# Substitutions in a minibinder against a bacterial aldolase

Target aldolase: MFDERSPAGRCESTKAARMTDPVRDLALAYRILGSFKIGVGVLAHLTMRGAGGSTFWTYQLGQSVEEVRTADLVEVDFDLKPVGGQGRVNPSLSIHGKIYSARPDVQAIIHHHGANGVALGAIGASVIPFDQHAARWHEEIALAEVYESPLLHGQSASIADALGSMKALLLKHHGVLITGTCLADAIVSTIELDNVCGAQLKAMAAGEVQAMPTEELADVKQVMGSTIYYEAAWAYYLRRLNRLGLDRGVDDATPAGFDAVDVDLARDYSASVREQ

Starting minibinder: GFEEAEMKEQIDLDQLFLVLFEMNKMGIPFSALDDFDLSPFDDDDLDPEKFMDDLNDWMMENFPGYVPP

Computed backbone of the complex, before any changes:
Amino acid sequence: MFDERSPAGRCESTKAARMTDPVRDLALAYRILGSFKIGVGVLAHLTMRGAGGSTFWTYQLGQSVEEVRTADLVEVDFDLKPVGGQGRVNPSLSIHGKIYSARPDVQAIIHHHGANGVALGAIGASVIPFDQHAARWHEEIALAEVYESPLLHGQSASIADALGSMKALLLKHHGVLITGTCLADAIVSTIELDNVCGAQLKAMAAGEVQAMPTEELADVKQVMGSTIYYEAAWAYYLRRLNRLGLDRGVDDATPAGFDAVDVDLARDYSASVREQ
Amino acid sequence: GFEEAEMKEQIDLDQLFLVLFEMNKMGIPFSALDDFDLSPFDDDDLDPEKFMDDLNDWMMENFPGYVPP
Repeated sequence: MFDERSPAGRCESTKAARMTDPVRDLALAYRILGSFKIGVGVLAHLTMRGAGGSTFWTYQLGQSVEEVRTADLVEVDFDLKPVGGQGRVNPSLSIHGKIYSARPDVQAIIHHHGANGVALGAIGASVIPFDQHAARWHEEIALAEVYESPLLHGQSASIADALGSMKALLLKHHGVLITGTCLADAIVSTIELDNVCGAQLKAMAAGEVQAMPTEELADVKQVMGSTIYYEAAWAYYLRRLNRLGLDRGVDDATPAGFDAVDVDLARDYSASVREQ
Repeated sequence: GFEEAEMKEQIDLDQLFLVLFEMNKMGIPFSALDDFDLSPFDDDDLDPEKFMDDLNDWMMENFPGYVPP
């Protein structure tokens, strides 16, 4: 069981004016990633550490992030064994188990293949602190220099070692991995890093990127990495999700078998995001 | 495209940044805000301007020398 006192802010705080259901919040987090096209299809892996600290929650193998329901989520130990003997998860989540074992401060992990982070990793660049959002990442990102599929060769320990104590890892030629001290941190950080990577690539195409003065970086990083900032941005993403209608069905029971209507949901979702 | 309706439905994160930045400059830990009511973050009827005004009023009442940014 986690200590009921969390780092400053609402993540697992008992001072919040309302109680939240963290497993339902995880389902909504999948929907948020999908709405930003970061987790379209089955290519994103988001997990959240379980309340006892030795397990994590994730979605079932084969389900896309746009479709996740609270009832679909499963809890597994760090060797991917289901708690209670039910549920199958992607074997690639062994990397999450290794990170959770090595990093007790990490409460959520996201791995994804978003184009901006992939592109920045492909040129071997780190994030330059060119604005407030980019400054958050100064000295917080590792780069894995090995060109291998981390999922095919038992690379879980190697990926965890490359991450080390960093907040994020650019996997050259593959993707991005982000850690969070709470779910809101992980989600907000993932979306903002993707934007930062995209903005930096645009800036590099136009000229030499100029960093902000070093004397301001510590204060900017502390503010932009604060739990209060993450909670405010998280609340915005939830209201946005509701306004777009993309949280519909999150509380539904897991249906028996596939429904042919779900194929059209992915098409309608893409159209909805493009029109916004 | 810039979405004006989205700005009206959310707390001005630039203003929140400035409050937090000032707290950091004054040596006020962010945990001091544990005593401020953050429940409006979750309200369907959030009034973002009122929330920021209430936060700044609370900061002025509790921390001598604080000036809203």

Every structure and outcome here is a computed prediction, and none is measured in an assay.

## D35T

Q: How does D35T compare with the starting design?

A: It scores about the same, so the start remains the best design so far. Asp35, in the binder's second helix, only grazes target Lys15, and Thr35 makes no steady contact. Binder Leu46 gains packing against target Arg239. The aspartate probably contributes little to the interface.

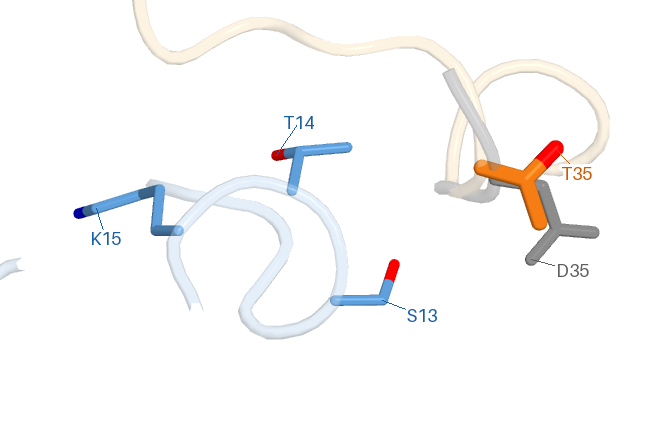
D35T near target Ser13, Thr14 and Lys15, with the old side chain in gray, the new one in orange and target residues in blue. In every panel, a dashed line is a polar contact in that particular model; the text follows the consensus of the predictions, so the two can differ.

## S39T

Q: What does S39T do to the starting design?

A: The design scores level with the start, and the substitution is dropped. Ser39, in the binder's third helix, has no steady partner. Threonine adds a methyl group and just reaches target Arg18, while binder Ala5 gains contact with target Arg243. Neither contact seems to count for much.

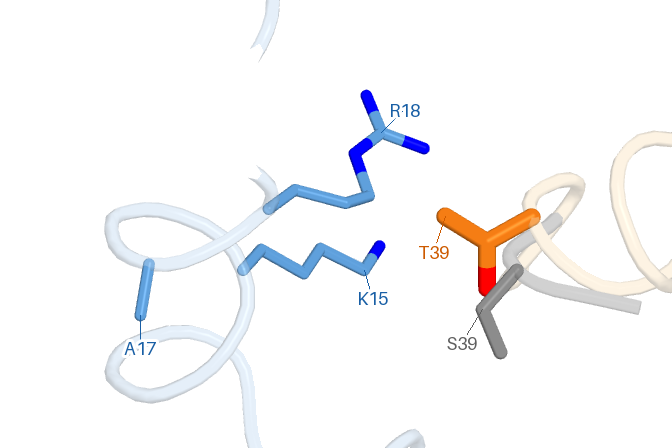
S39T with target Lys15, Ala17 and Arg18.

## F17Y

Q: Does adding a hydroxyl with F17Y change the ranking?

A: No, it scores about the same, and the start is kept. Phe17, in the binder's first helix, lies against target Gln132, Val220, Val223 and Met224. Tyr17 keeps all but Val220, which suggests that the shared aromatic ring does the work on this mostly nonpolar patch.

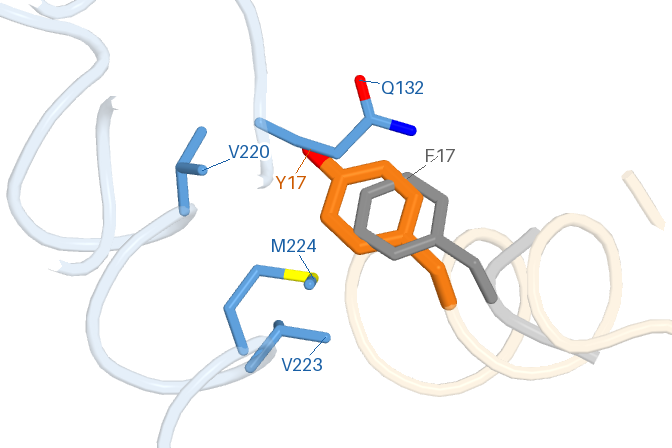
F17Y with target Gln132, Val220, Val223 and Met224.

## E9A and N24Q

Q: How do E9A and N24Q, both in the first helix, fare together?

A: The pair scores on a par with the start and is set aside. Binder Glu9 makes a backbone hydrogen bond with target Arg239 and a salt bridge with Arg243, whereas Ala9 rests against target Tyr236. Binder Asn24 hydrogen-bonds to target Asp219 and Gln222; the longer Gln24 touches both but bonds only to Asp219.

Elsewhere, binder Leu46 gains contact with target Arg239, and binder Leu16 loses target Ile228. The substitutions may each be neutral, or their effects may cancel.

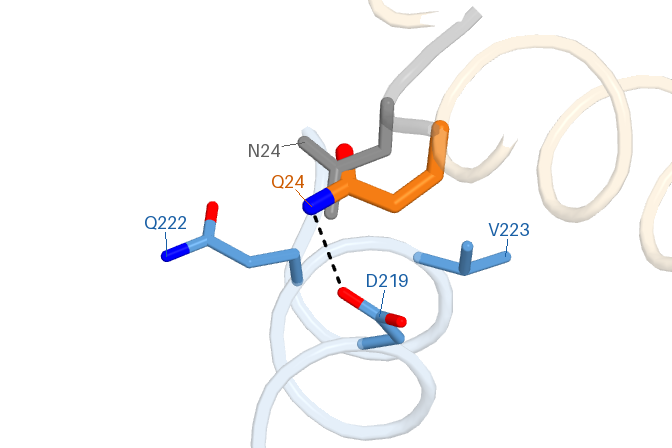
N24Q with target Asp219, Gln222 and Val223.

## F41L

Q: What happens when F41L replaces a ring with a branched aliphatic side chain?

A: The design scores above the start and becomes the best design so far. Phe41, in the binder's third helix, contacts target Glu231 and Ala232 and makes a backbone hydrogen bond with Arg239. Leu41 gives up only Glu231. A smaller nonpolar group may fit more easily against this target helix, but no new contact explains the gain.

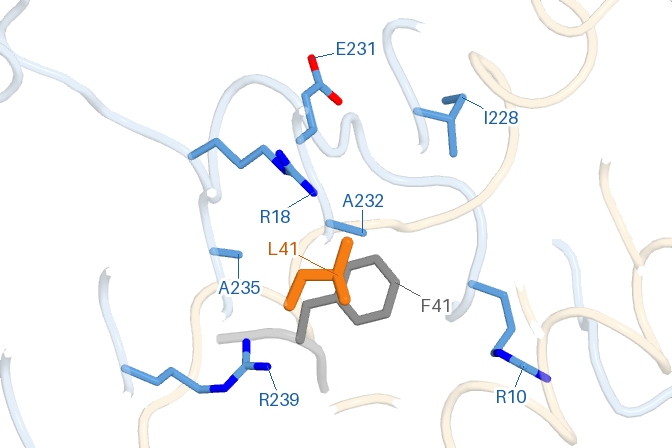
F41L with target Arg10, Arg18, Ile228, Glu231, Ala232, Ala235 and Arg239.

## F21W

Q: With Leu41 in place, how does F21W compare?

A: It scores even with the best design so far and is not carried forward. In the F41L design, first-helix Phe21 touches target Asp219 and Val223. The larger Trp21 trades Val223 for Val220. Binder Leu20 also loses target Ile228, and binder Asn24 and Lys25 lose their hydrogen bond and salt bridge to target Asp219. The contacts do not explain why these losses are tolerated.

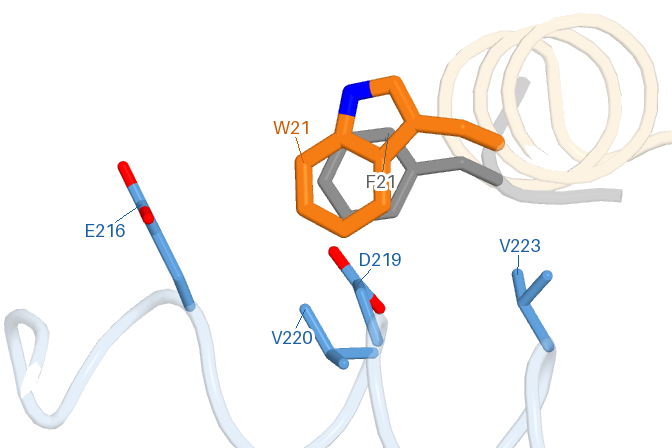
F21W with target Glu216, Asp219, Val220 and Val223.

## L13H and L20A

Q: What follows when L13H and L20A are added to the F41L design?

A: The result scores far below the best design so far, so both leucines stay. On the binder's first helix, Leu13 sits against target Tyr229, Ala232 and Ala233, and Leu20 against target Val223 and Ile228. After the change, the binder cannot be placed reliably on the target. Histidine is more polar and alanine much shorter, so lost hydrophobic packing is a likely cause, though this design cannot separate their effects.

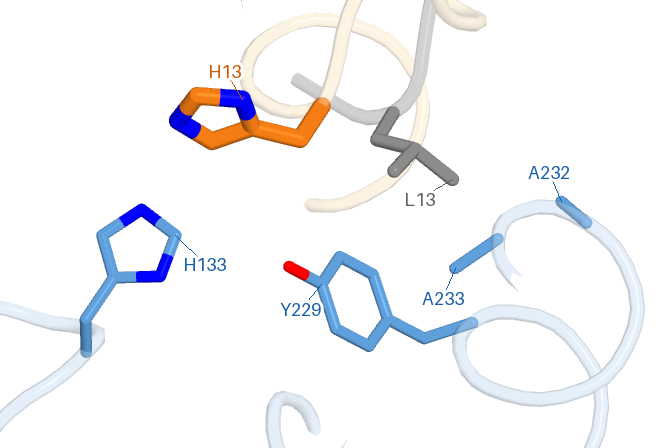
L13H with target His133, Tyr229, Ala232 and Ala233.

## N24V

Q: How does the F41L design respond to N24V?

A: It now scores above the best design so far, and N24V is carried forward with F41L. Binder Asn24 hydrogen-bonds to target Asp219 and Gln222, while Val24 packs against the same pair. Such bonds compete with water, so a compact nonpolar group may serve better here than an amide.

Other shifts could contribute. Binder Glu9, Phe21 and Leu38 gain contact with target Tyr236, Val220 and Thr14, respectively. Binder Gln10 and Leu13 lose target Tyr236 and Tyr229, and binder Lys25 loses its salt bridge to target Asp219.

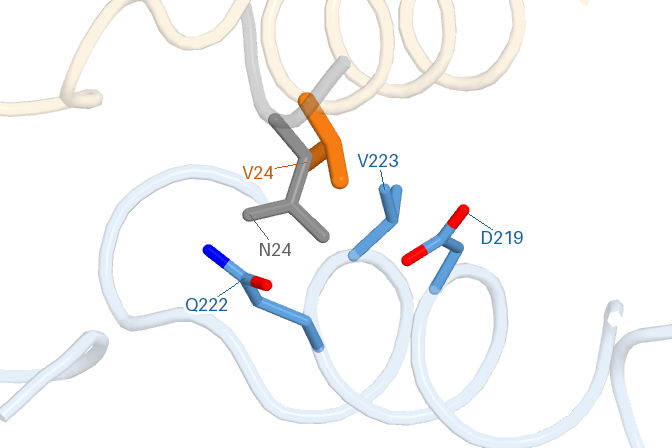
N24V with target Asp219, Gln222 and Val223.

## L20V

Q: With Val24 and Leu41 in place, what does L20V do?

A: This design scores far below the best design so far and is discarded. Binder Leu20 spans target Val223 and Ile228, but with Val20 the prediction finds no dependable placement for the binder. Valine is also hydrophobic, yet it is shorter and branches nearer the backbone. The position therefore appears to need leucine's reach and shape, which would also fit the result of the pair containing L20A.

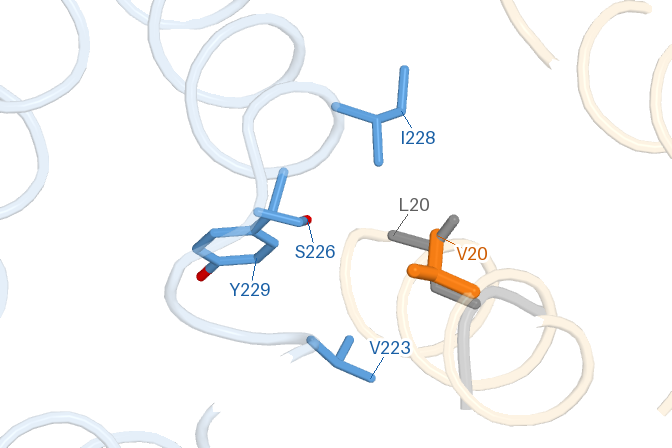
L20V with target Val223, Ser226, Ile228 and Tyr229.

## D12M and F21M

Q: Where does the design rank with D12M and F21M in its first helix?

A: It scores far above the best design so far, and both methionines are kept. Binder Asp12 has no steady contact, and Met12 only brushes target Arg239. Binder Met21 covers target Asp219, Val220 and Val223, just as Phe21 does. Binder Ala5 gains packing and Glu6 a salt bridge with target Arg243, while binder Val24 and Leu38 lose target Gln222 and Thr14.

Flexible Met21 may conform better to its patch, and Met12 may steady the helix, since methionine favors helices more than aspartate does. Neither substitution is tried alone, so the credit belongs to the pair.

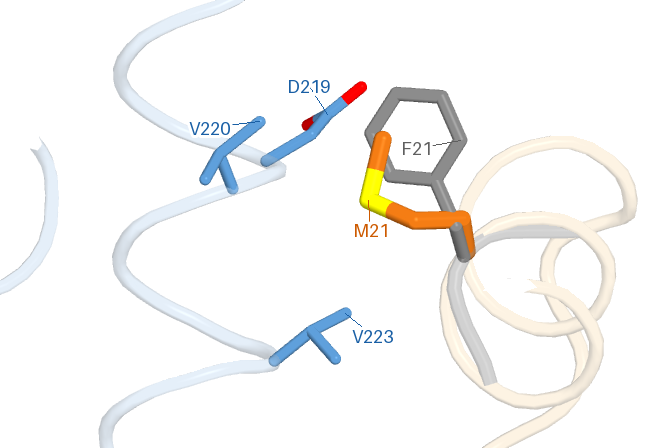
F21M with target Asp219, Val220 and Val223.

## D34K and S39Y

Q: With both methionines kept, what is the effect of D34K and S39Y?

A: Together they score below the best design so far and are dropped. Asp34, in the binder's second helix, has no steady partner, and Lys34 lightly touches target Thr14 and Lys15. Binder Ser39 grazes target Lys15, whereas Tyr39 lies against target Ala232 and Ala235.

The binder shifts position: its Val24 regains target Gln222, its Pro40 forms a backbone hydrogen bond with target Arg239, and its Leu41 loses target Ala232. The bulky tyrosine may displace Leu41, although the charge reversal at position 34 could also matter.

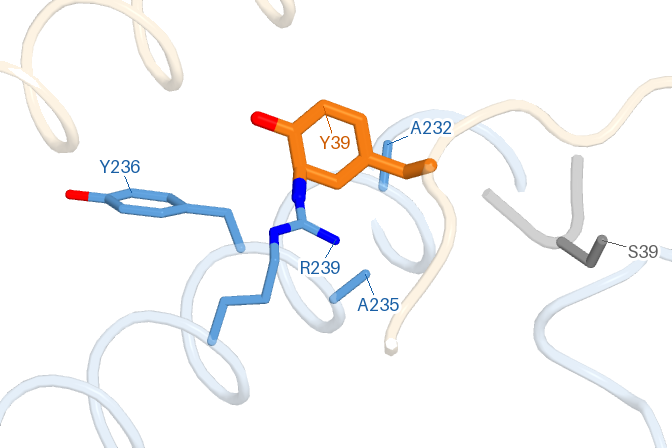
S39Y with target Ala232, Ala235, Tyr236 and Arg239, the old binder laid onto the new pose.

## L38Y

Q: How does L38Y, in the third helix, fare?

A: It scores about level with the best design so far, which stays unchanged. Binder Leu38 has no steady contact, while Tyr38 reaches target Ile228. Binder Leu20 and Leu33 already touch that residue, so covering it further may add little.

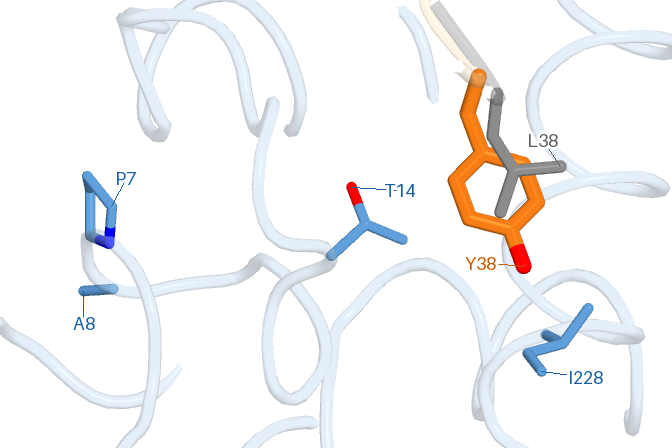
L38Y with target Pro7, Ala8, Thr14 and Ile228.

## E6D and D44N

Q: What comes of combining E6D with D44N?

A: The pair scores much like the best design so far and is not kept. Glu6, in the binder's first helix, hydrogen-bonds to target Tyr236, packs against Tyr236 and Arg240, and forms salt bridges with Arg240 and Arg243. The shorter Asp6 loses only the packing against Arg240, so the retained carboxylate probably suffices. In a binder loop, Asp44 skims target Arg239 and Asn242, while Asn44 settles against Asn242.

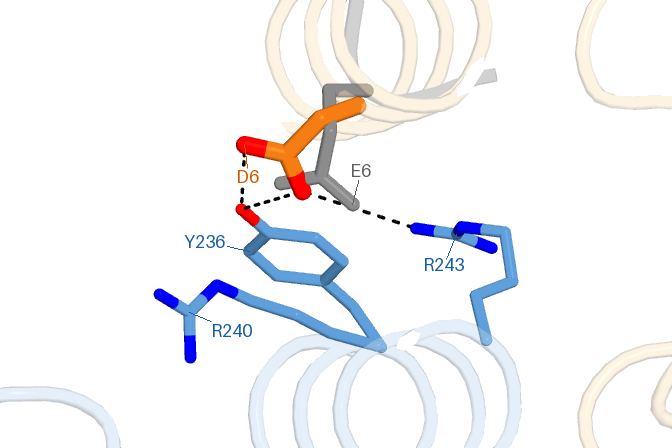
E6D with target Tyr236, Arg240 and Arg243.

## E6L

Q: How does the design compare when E6L makes that position nonpolar?

A: It scores below the best design so far, so Glu6 stays. Binder Leu6 still packs against target Tyr236 and Arg240, but it cannot make the hydrogen bond or salt bridges. Binder Phe2 also loses target Arg240. New contacts from binder Glu9 and Asp43 to target Arg239, and from binder Gln10 to target Tyr236, do not compensate. Taken with E6D, this suggests that negative charge matters beside these arginines.

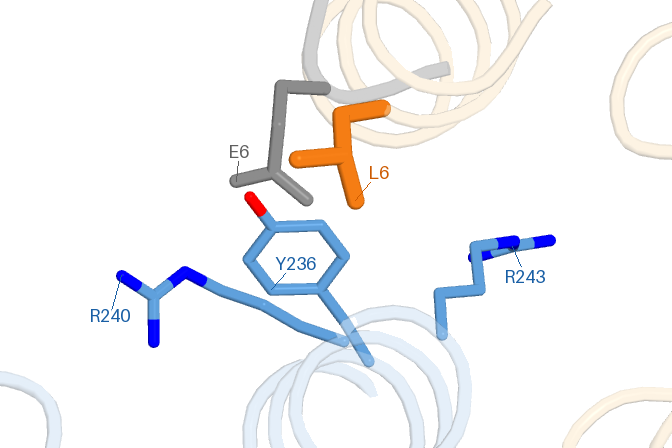
E6L with target Tyr236, Arg240 and Arg243.

## D12M, F21M, N24V and F41L together

The best design overall carries these four substitutions. It scores far above the start, and its interface is predicted with confidence.

Final sequence: GFEEAEMKEQIMLDQLFLVLMEMVKMGIPFSALDDFDLSPLDDDDLDPEKFMDDLNDWMMENFPGYVPP

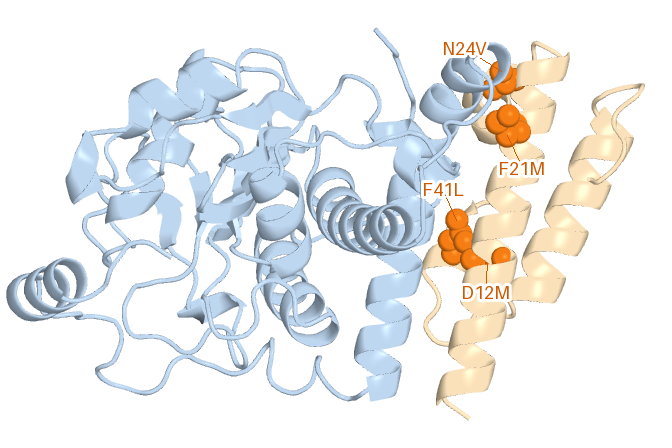
The whole final complex, with the target in pale blue, the binder in pale orange and the side chains that differ from the start as orange spheres.

## What this target wants from a binder

The predictions favor a hydrophobic face on the binder's first helix. Leu13 covers target Ala232, Ala233 and Tyr236, an aromatic ring at position 17 meets target Val223 and Met224, and Leu20 spans target Val223 and Ile228. They also favor valine at binder position 24 and methionines, as a pair, at 12 and 21.

Near the start of that helix, an acidic residue at position 6 suits target Tyr236, Arg240 and Arg243. Binder Phe30 and Leu33 extend the packing from the second helix, and leucine is preferred to phenylalanine at position 41, against target Ala232.

The predictions argue against shortening binder Leu20, whether alone or with a histidine at 13, against replacing the acid at 6 with leucine, and against combining Lys34 with Tyr39. Larger aromatic side chains at 17, 21 or 38 bring no predicted gain.